# Side-chain substitutions in a minibinder against an Arion vulgaris protein

The target was a reverse transcriptase zinc-binding domain-containing protein from Arion vulgaris, possibly a single domain of it, and the binder was a 94-residue minibinder. Every structure and outcome described here was computed, not measured in an experiment.

Target sequence: MGLRDSAACTCGAPKQSPEHILQDCPSLSSERLEIWPTETTLQDKLWGTGEDLKRTALFMSQNGVVT

Starting design: NNHNASKAERKQIKKLAKKIIKRIKRYLKLFRKQLRRWKKSGKVSSLRITMLEVAIMMHEHKLSKLEAGAPVSLEKLYVMMEVHNILYFMLIAQ

Predicted complex (target, then binder):
């Protein structure tokens, strides 16, 4: 079902995956730092506290609207 | 041992969790359909497709935990509802 269909990222990484954009992509580092000023694990971004989940939704809202 | 909830709160948590499970299943259906549509069209940016994949992952994690009976506070359940609405607006209702 296309589980390994992630395209290469324009940042140079081999995959633009959910994990990459949430944790590693340098093209989004400023956006991540604004929302997560302290270190936050991927597990917490996906299944952390209520505040963690709000932050992830905000990140997606701010970056998903612009192409 | 559910120290953060009274008897009335535990009953409310169960009722709300059942509602959220139904809503998550509905949203996952819509999100997966949208993902197939966006990938087939070729007209949606890869970043936007990846953001939809994040939303699906978040909902799959929540569904798995809730169906397994993981203890959840009322606060977390209300935030889940809020997050679901934001993601629905962003990815479907647009």
């Amino acid at each position: 079902m296309g589980l390994r269909d992630s395209a290469a990222c324009t940042c140079g990484a081999p995959k633009q995956s959910p994990e990459h954009i949430l944790q590693d992509c340098p093209s989004l580092s400023s956006e991540r730092l604004e929302i997560w000023p302290t270190e936050t694990t991927l597990q917490d971004k996906l299944w952390g506290t209520g505040e963690d989940l709000k932050r992830t939704a905000l990140f997606m809202s701010q970056n998903g609207v612009v192409t | 041992n559910n120290h953060n909830a009274s008897k009335a709160e535990r009953k409310q948590i169960k009722k709300l969790a059942k509602k959220i499970i139904k809503r998550i299943k509905r949203y996952l259906k819509l999100f997966r359909k949208q993902l197939r549509r966006w990938k087939k069209s070729g007209k949606v940016s890869s970043l936007r497709i990846t953001m939809l994949e994040v939303a699906i992952m978040m909902h799959e994690h929540k569904l798995s935990k809730l169906e397994a009976g993981a203890p959840v506070s009322l606060e977390k359940l209300y935030v889940m509802m809020e997050v679901h609405n934001i993601l629905y607006f962003m990815l479907i209702a647009q």

The binder lay against the target with its second and third helices. On helix 2, Ser46 and Thr50 hydrogen-bonded to target Gln16, while Leu47, Met51, Val54, Met57 and Met58 covered a hydrophobic surface that included target Pro18, Ile21, Leu22, Leu46 and Met60. Helix 3 placed Val79, Val83, Leu87 and Met90 along the target helix running from Gly50 past Ser61, and binder Glu82 formed a salt bridge with target Lys54.

Each candidate was built from and compared with the reference, the best design so far, which was initially the starting design.

## H61I/E75T

The binder was changed by H61I/E75T, and predicted binding was impaired. His61, on helix 2, had only grazed target Trp47, and Glu75, on helix 3, had no stable partner. The candidate could not be placed reliably, and those sparse contacts did not explain the loss.

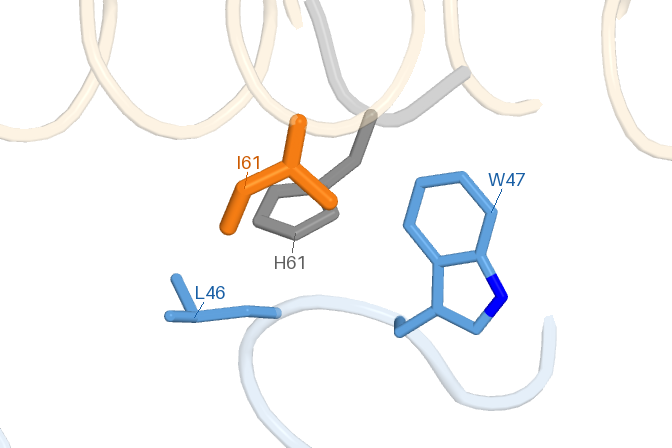
H61I beside target Leu46 and Trp47, with the old side chain in gray, the new one in orange and target residues in blue. Each close-up shows one of several predicted models, with close polar atoms joined by dashes; a bond that most other predictions lack is treated as absent in the text.

## V83Q

In modelled binding, the V83Q variant was impaired. Val83, on helix 3, had rested against target Leu53 and Lys54. No dependable pose emerged, but a longer, polar glutamine plausibly suited this spot less than a compact hydrophobic group.

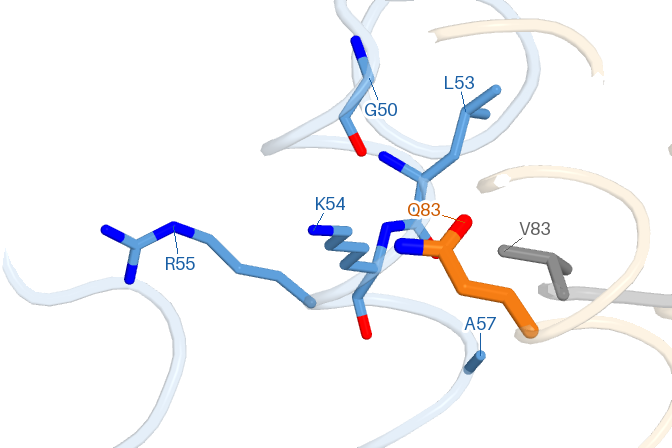
V83Q, laid onto the reference pose, near target Leu53, Lys54 and Ala57.

## A55S

Per the model, A55S probably lowered affinity for the target. Ala55, on helix 2, had lightly touched target Met60, and the candidate's placement was uncertain. Serine is more polar than alanine and less favorable in a helix, and either property might have mattered.

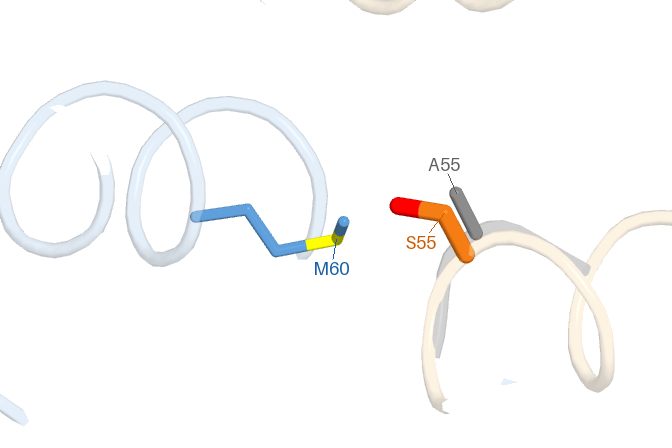
A55S, laid onto the reference pose, beside target Met60.

## M51I/E75S

For binding to the target, M51I/E75S was predicted to be harmful. Met51 had reached from helix 2 to target Ile21, Phe59, Met60, Asn63 and Gly64, whereas binder Glu75 made no lasting contact. Branched isoleucine may have lacked methionine's reach, but the pose was unresolved and neither substitution was tested alone.

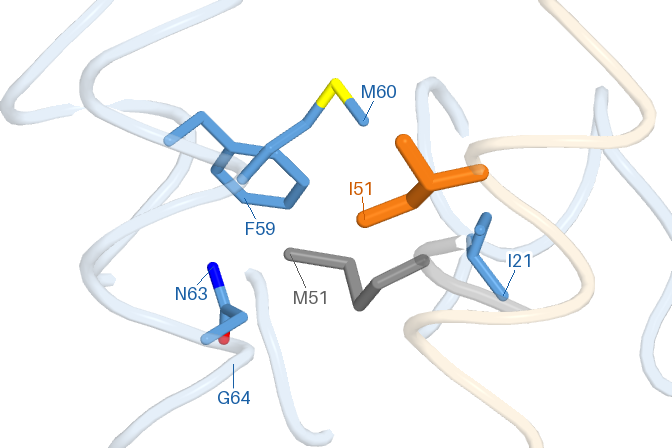
M51I among target Ile21, Phe59, Met60, Asn63 and Gly64.

## M57V/H61K

Following M57V/H61K, the binder was expected to hold the target less tightly. On helix 2, Met57 had lain against target Pro18, with His61 at the edge of target Trp47. Shortening one side chain and adding charge beside a hydrophobic surface were both possible costs, with no trustworthy pose to distinguish them.

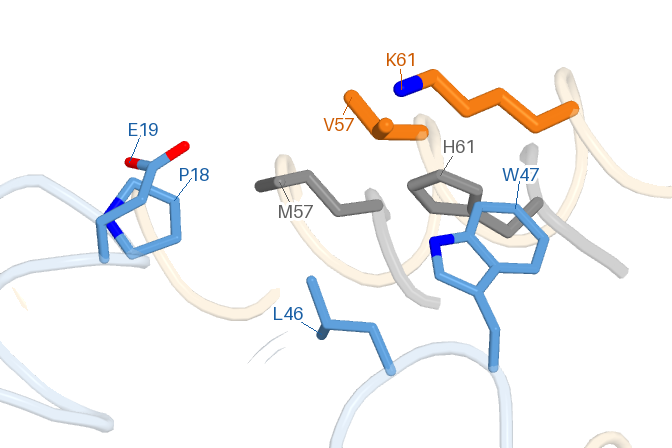
M57V/H61K with target Pro18, Glu19, Leu46 and Trp47.

## S46P

The computed outcome of S46P was no real change in binding. Ser46 had hydrogen-bonded to target Gln16, and the proline's contacts could not be established. Proline is often tolerated at the start of a helix, which may have applied here in helix 2. The reference was retained.

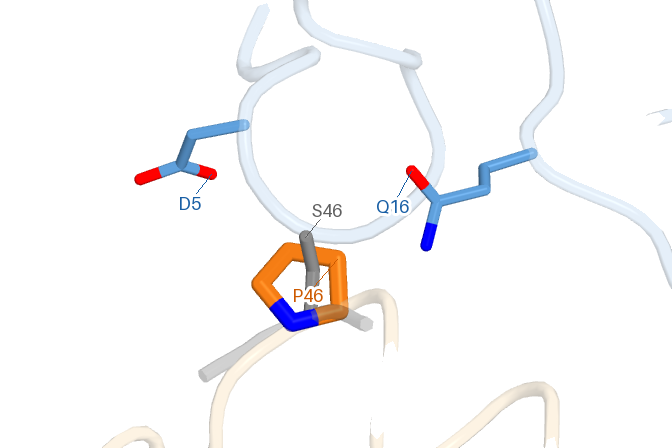
S46P near target Asp5 and Gln16.

## T50L/V54W

The binder received T50L/V54W, and what followed was weaker predicted binding. On helix 2, Thr50 had hydrogen-bonded to target Gln16, and Val54 had nestled against target Pro18, Leu22 and Met60. Leucine lacks threonine's hydroxyl, and tryptophan may have been too bulky. Either could have caused the loss, although the complex was too uncertain to show it.

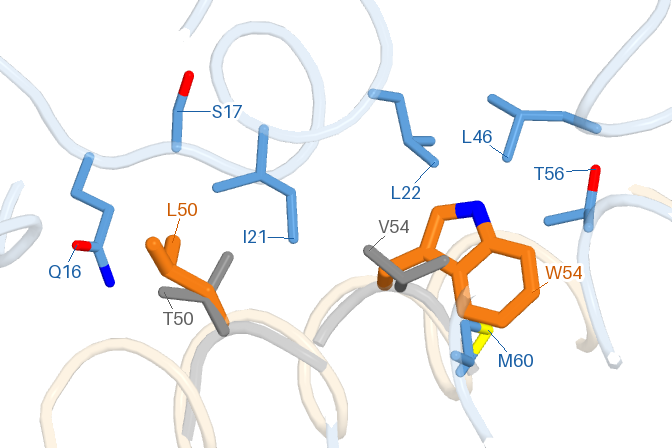
T50L/V54W, laid onto the reference pose, with target Gln16, Ile21, Leu22 and Met60.

## V54I/H61V

Binding-wise, the V54I/H61V variant was predicted to be greatly improved. Binder Ile54 kept valine's partners and also reached target Ile21. Binder Val61 packed against target Leu46 and Trp47, where histidine had only skimmed the tryptophan. Elsewhere, binder Met57 gained target Leu46, while some contacts lapsed, including the salt bridge from binder Glu82 to target Lys54.

Fuller hydrophobic packing along helix 2 was the likely cause, though the credit could not be divided. This candidate became the reference.

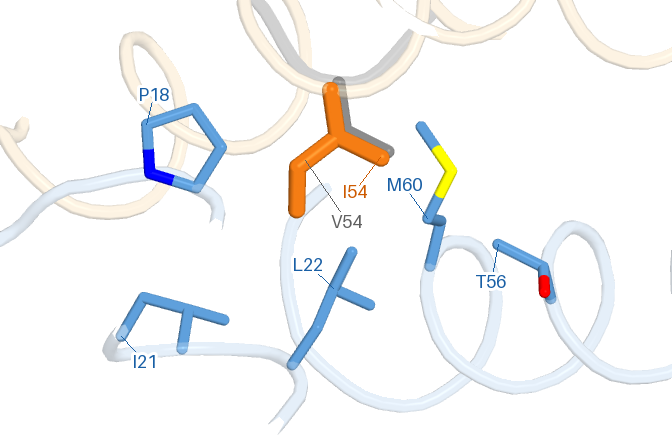
V54I among target Pro18, Ile21, Leu22 and Met60.

## R48M/M58I

According to the model, R48M/M58I probably did not alter affinity. On helix 2, Arg48 had hydrogen-bonded to the backbone of target Val65, whereas Met48 leaned on target Gly64 and Val66. Binder Ile58 only brushed target Leu46 and Thr56, against which methionine had packed. Gains and losses may have offset each other, and neither substitution was kept.

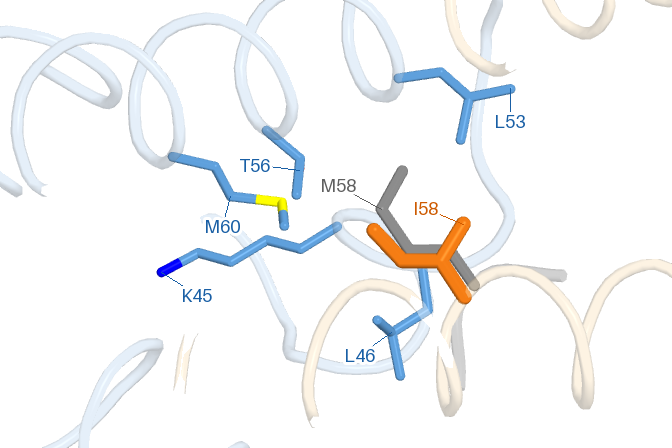
M58I near target Leu46, Leu53, Thr56 and Met60.

## V79E/L91F

For modelled binding, V79E/L91F was beneficial. On helix 3, Glu79 gave up valine's packing against target Lys54 but hydrogen-bonded to the backbone of target Gly50. Binder Phe91, like the leucine before it, scarcely met target Met60. Binder Glu82 regained its salt bridge, and binder Met58 picked up target Leu53.

Gly50 lay at the start of a target helix, where free backbone amides can welcome a carboxylate. That offered a plausible reason, although V79E was not isolated. Both substitutions entered the reference.

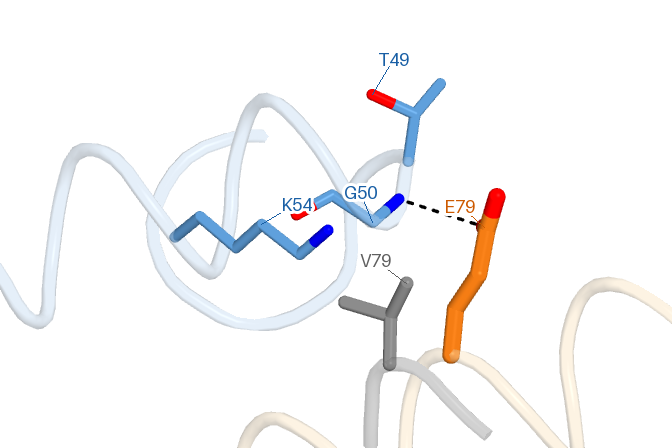
V79E beside target Thr49, Gly50 and Lys54.

## K65E/F91G

After K65E/F91G, the binder was expected to bind far less tightly. Lys65, on helix 2, had lain against target Trp47, and binder Phe91 had been marginally in touch with target Met60. No reliable complex was obtained. Glutamate suits an aromatic face less than lysine does, and glycine could have destabilized helix 3, so either might have contributed.

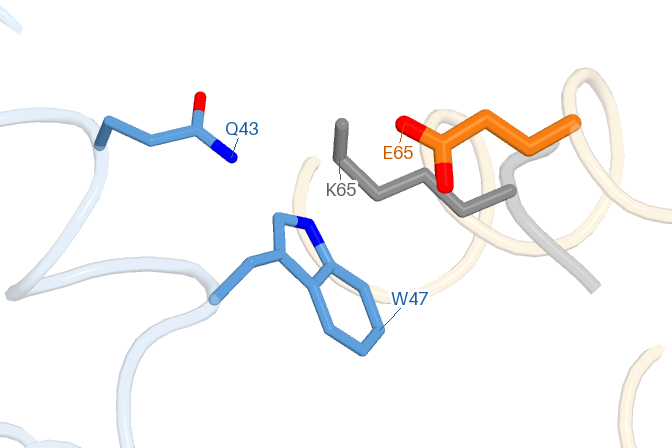
K65E near target Gln43 and Trp47.

## K62Q

The outcome of K62Q was a large predicted gain in binding. On helix 2, Gln62 preserved lysine's packing against target Trp47 and added a hydrogen bond to the backbone of target Leu46. Binder Glu79 also gained packing and a salt bridge with target Lys54, while binder Val61 lost target Trp47.

Here the gain belonged to a single substitution. A neutral amide probably satisfied the target backbone without the cost of partly burying a charge. This candidate became the reference.

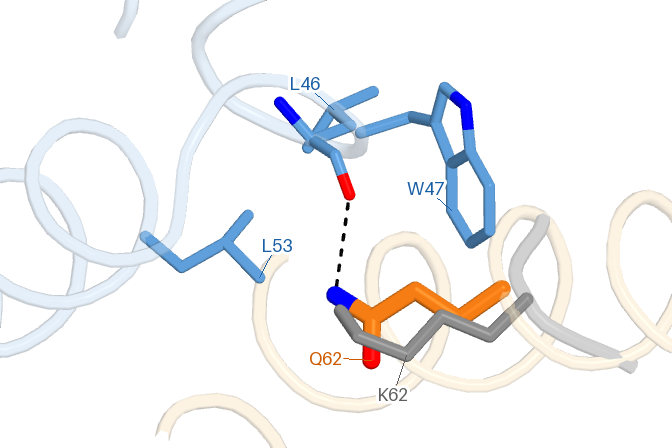
K62Q with target Leu46, Trp47 and Leu53.

## M51F/P71A

The binder was altered by M51F/P71A, with no net effect on computed binding. Binder Phe51 kept methionine's partners and added target Ile21, but binder Leu87 and Phe91 lost target Met60, suggesting a trade. In the binder's loop, Ala71 lacked proline's faint contact with target Trp47. The reference stood.

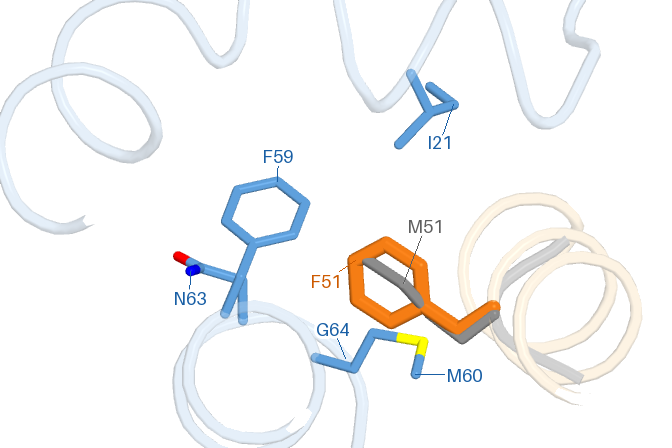
M51F among target Ile21, Phe59, Met60 and Asn63.

## L47T/K65F

In predicted binding, the L47T/K65F variant was impaired. On helix 2, Thr47 lost leucine's packing against target Ile21 and only grazed target Gln16 and Asn63. Binder Phe65 kept target Trp47 and added target Gln43. The lost hydrophobic contact seemed the likelier cause, but the pairing left this open.

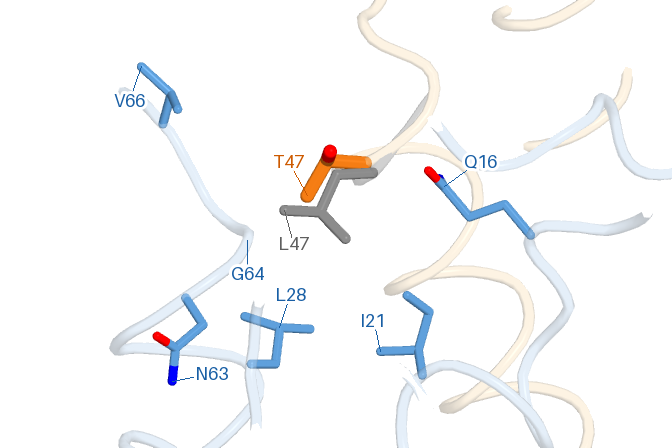
L47T near target Gln16, Ile21 and Asn63.

## K65Y

Per the model, K65Y probably left affinity unchanged. Binder Tyr65 stayed against target Trp47 and hydrogen-bonded to target Gln43, while binder Glu79 lost its packing with target Lys54. A new hydrogen bond may bring little when it merely replaces one to water. The substitution was not carried forward.

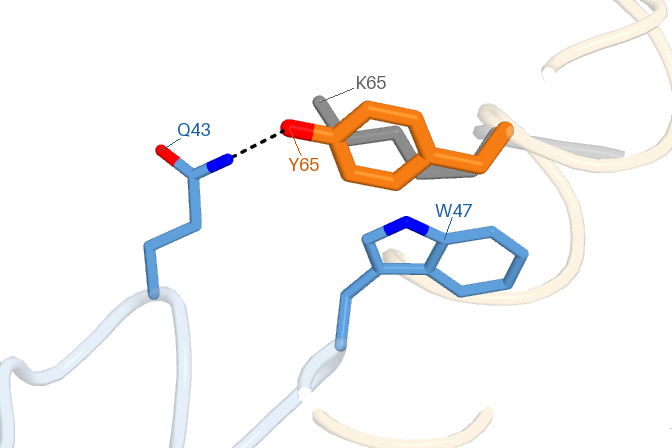
K65Y beside target Gln43 and Trp47.

## V44A/M51F

For binding to the target, V44A/M51F was computed to be inconsequential. Binder loop position 44 made no persistent contact with either side chain. Binder Phe51 again gained target Ile21 as binder Leu87 and Phe91 lost target Met60, supporting the idea of an even exchange. Neither substitution was adopted.

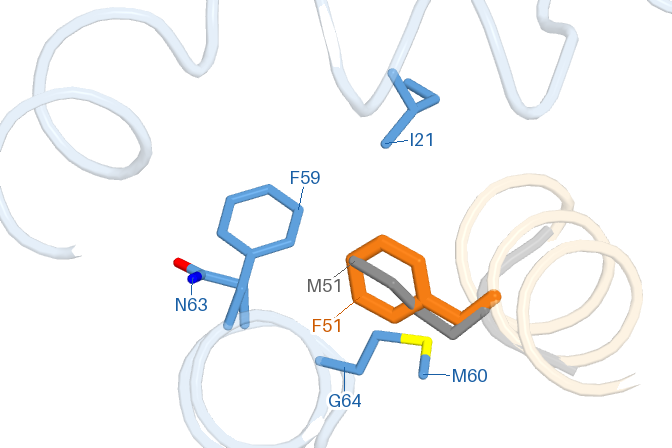
M51F with target Ile21, Phe59, Met60 and Gly64.

## A70I

Following A70I, the binder was expected to bind about as tightly as the reference. In the binder's loop, Ile70 settled against target Trp47, which alanine had hardly reached. Other binder residues already surrounded that ring, perhaps leaving little to gain, and the reference was kept.

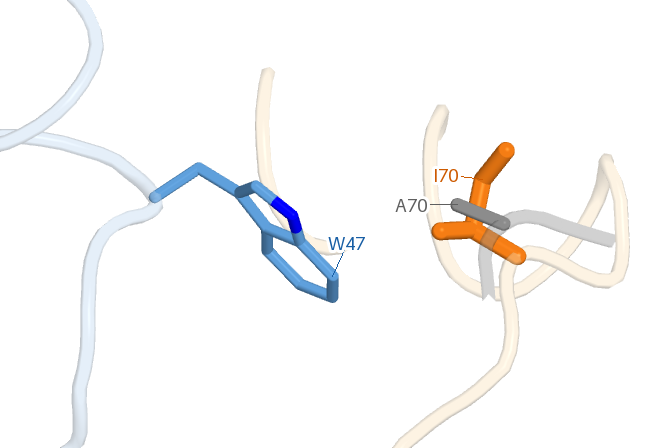
A70I beside target Trp47.

## E82N/I86W

The modelled outcome of E82N/I86W was no real change in binding. On helix 3, Asn82 lost the salt bridge to target Lys54. Binder Trp86 spread over target Ala57, Leu58 and Ser61, where isoleucine had only brushed Ala57, and binder Met90 also gained that alanine. Added packing may have balanced the lost charge pair, and the candidate was not taken forward.

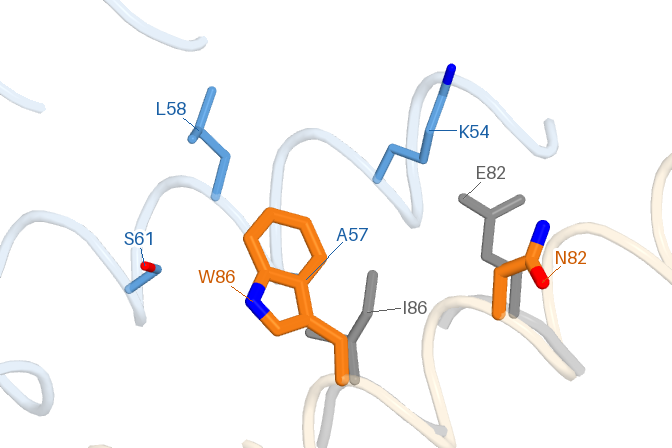
E82N/I86W with target Lys54, Ala57, Leu58 and Ser61.

## The final design

The best design overall was the K62Q candidate, which carried V54I/H61V/K62Q/V79E/L91F relative to the start. Its predicted binding was far better than the starting design's, and its interface was modelled with confidence.

Final sequence: NNHNASKAERKQIKKLAKKIIKRIKRYLKLFRKQLRRWKKSGKVSSLRITMLEIAIMMHEVQLSKLEAGAPVSLEKLYEMMEVHNILYFMFIAQ

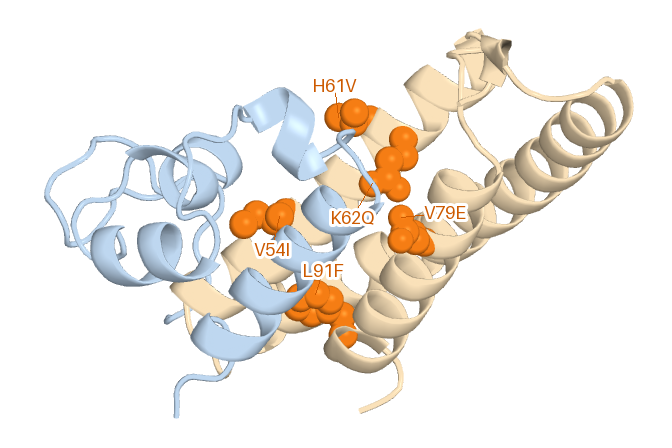
The final complex, with the target in pale blue, the binder in pale orange and side chains that differ from the start as orange spheres.

## What this target wants from a binder

The predictions favored a hydrophobic helix 2 face, made of Leu47, Met51, Ile54, Met57, Met58 and Val61, over target Pro18, Ile21, Leu22, Leu46 and Met60. Medium-sized aliphatic side chains did well together at binder positions 54 and 61, and position 51 tolerated phenylalanine. On helix 3, Val83, Leu87, Met90 and Phe91 extended the nonpolar surface from target Leu53 to Ser61.

Around that core, the predictions favored polar groups with specific partners: binder Thr50 at target Gln16, a neutral Gln62 at the backbone of target Leu46, and acidic binder residues 79 and 82 near target Lys54. Lysine and tyrosine served about equally at binder position 65, against target Trp47.

The predictions disfavored the polar replacements tried at binder Ala55 and Val83. Less certainly, because the substitutions came in pairs, they argued against Thr47, Leu50, Ile51, Trp54, Val57, Ile61, Lys61, Glu65, Phe65 and Gly91 in the binder, and against replacing its Glu75. Extra contacts alone, as with binder Tyr65 or Ile70, were not enough to raise predicted affinity.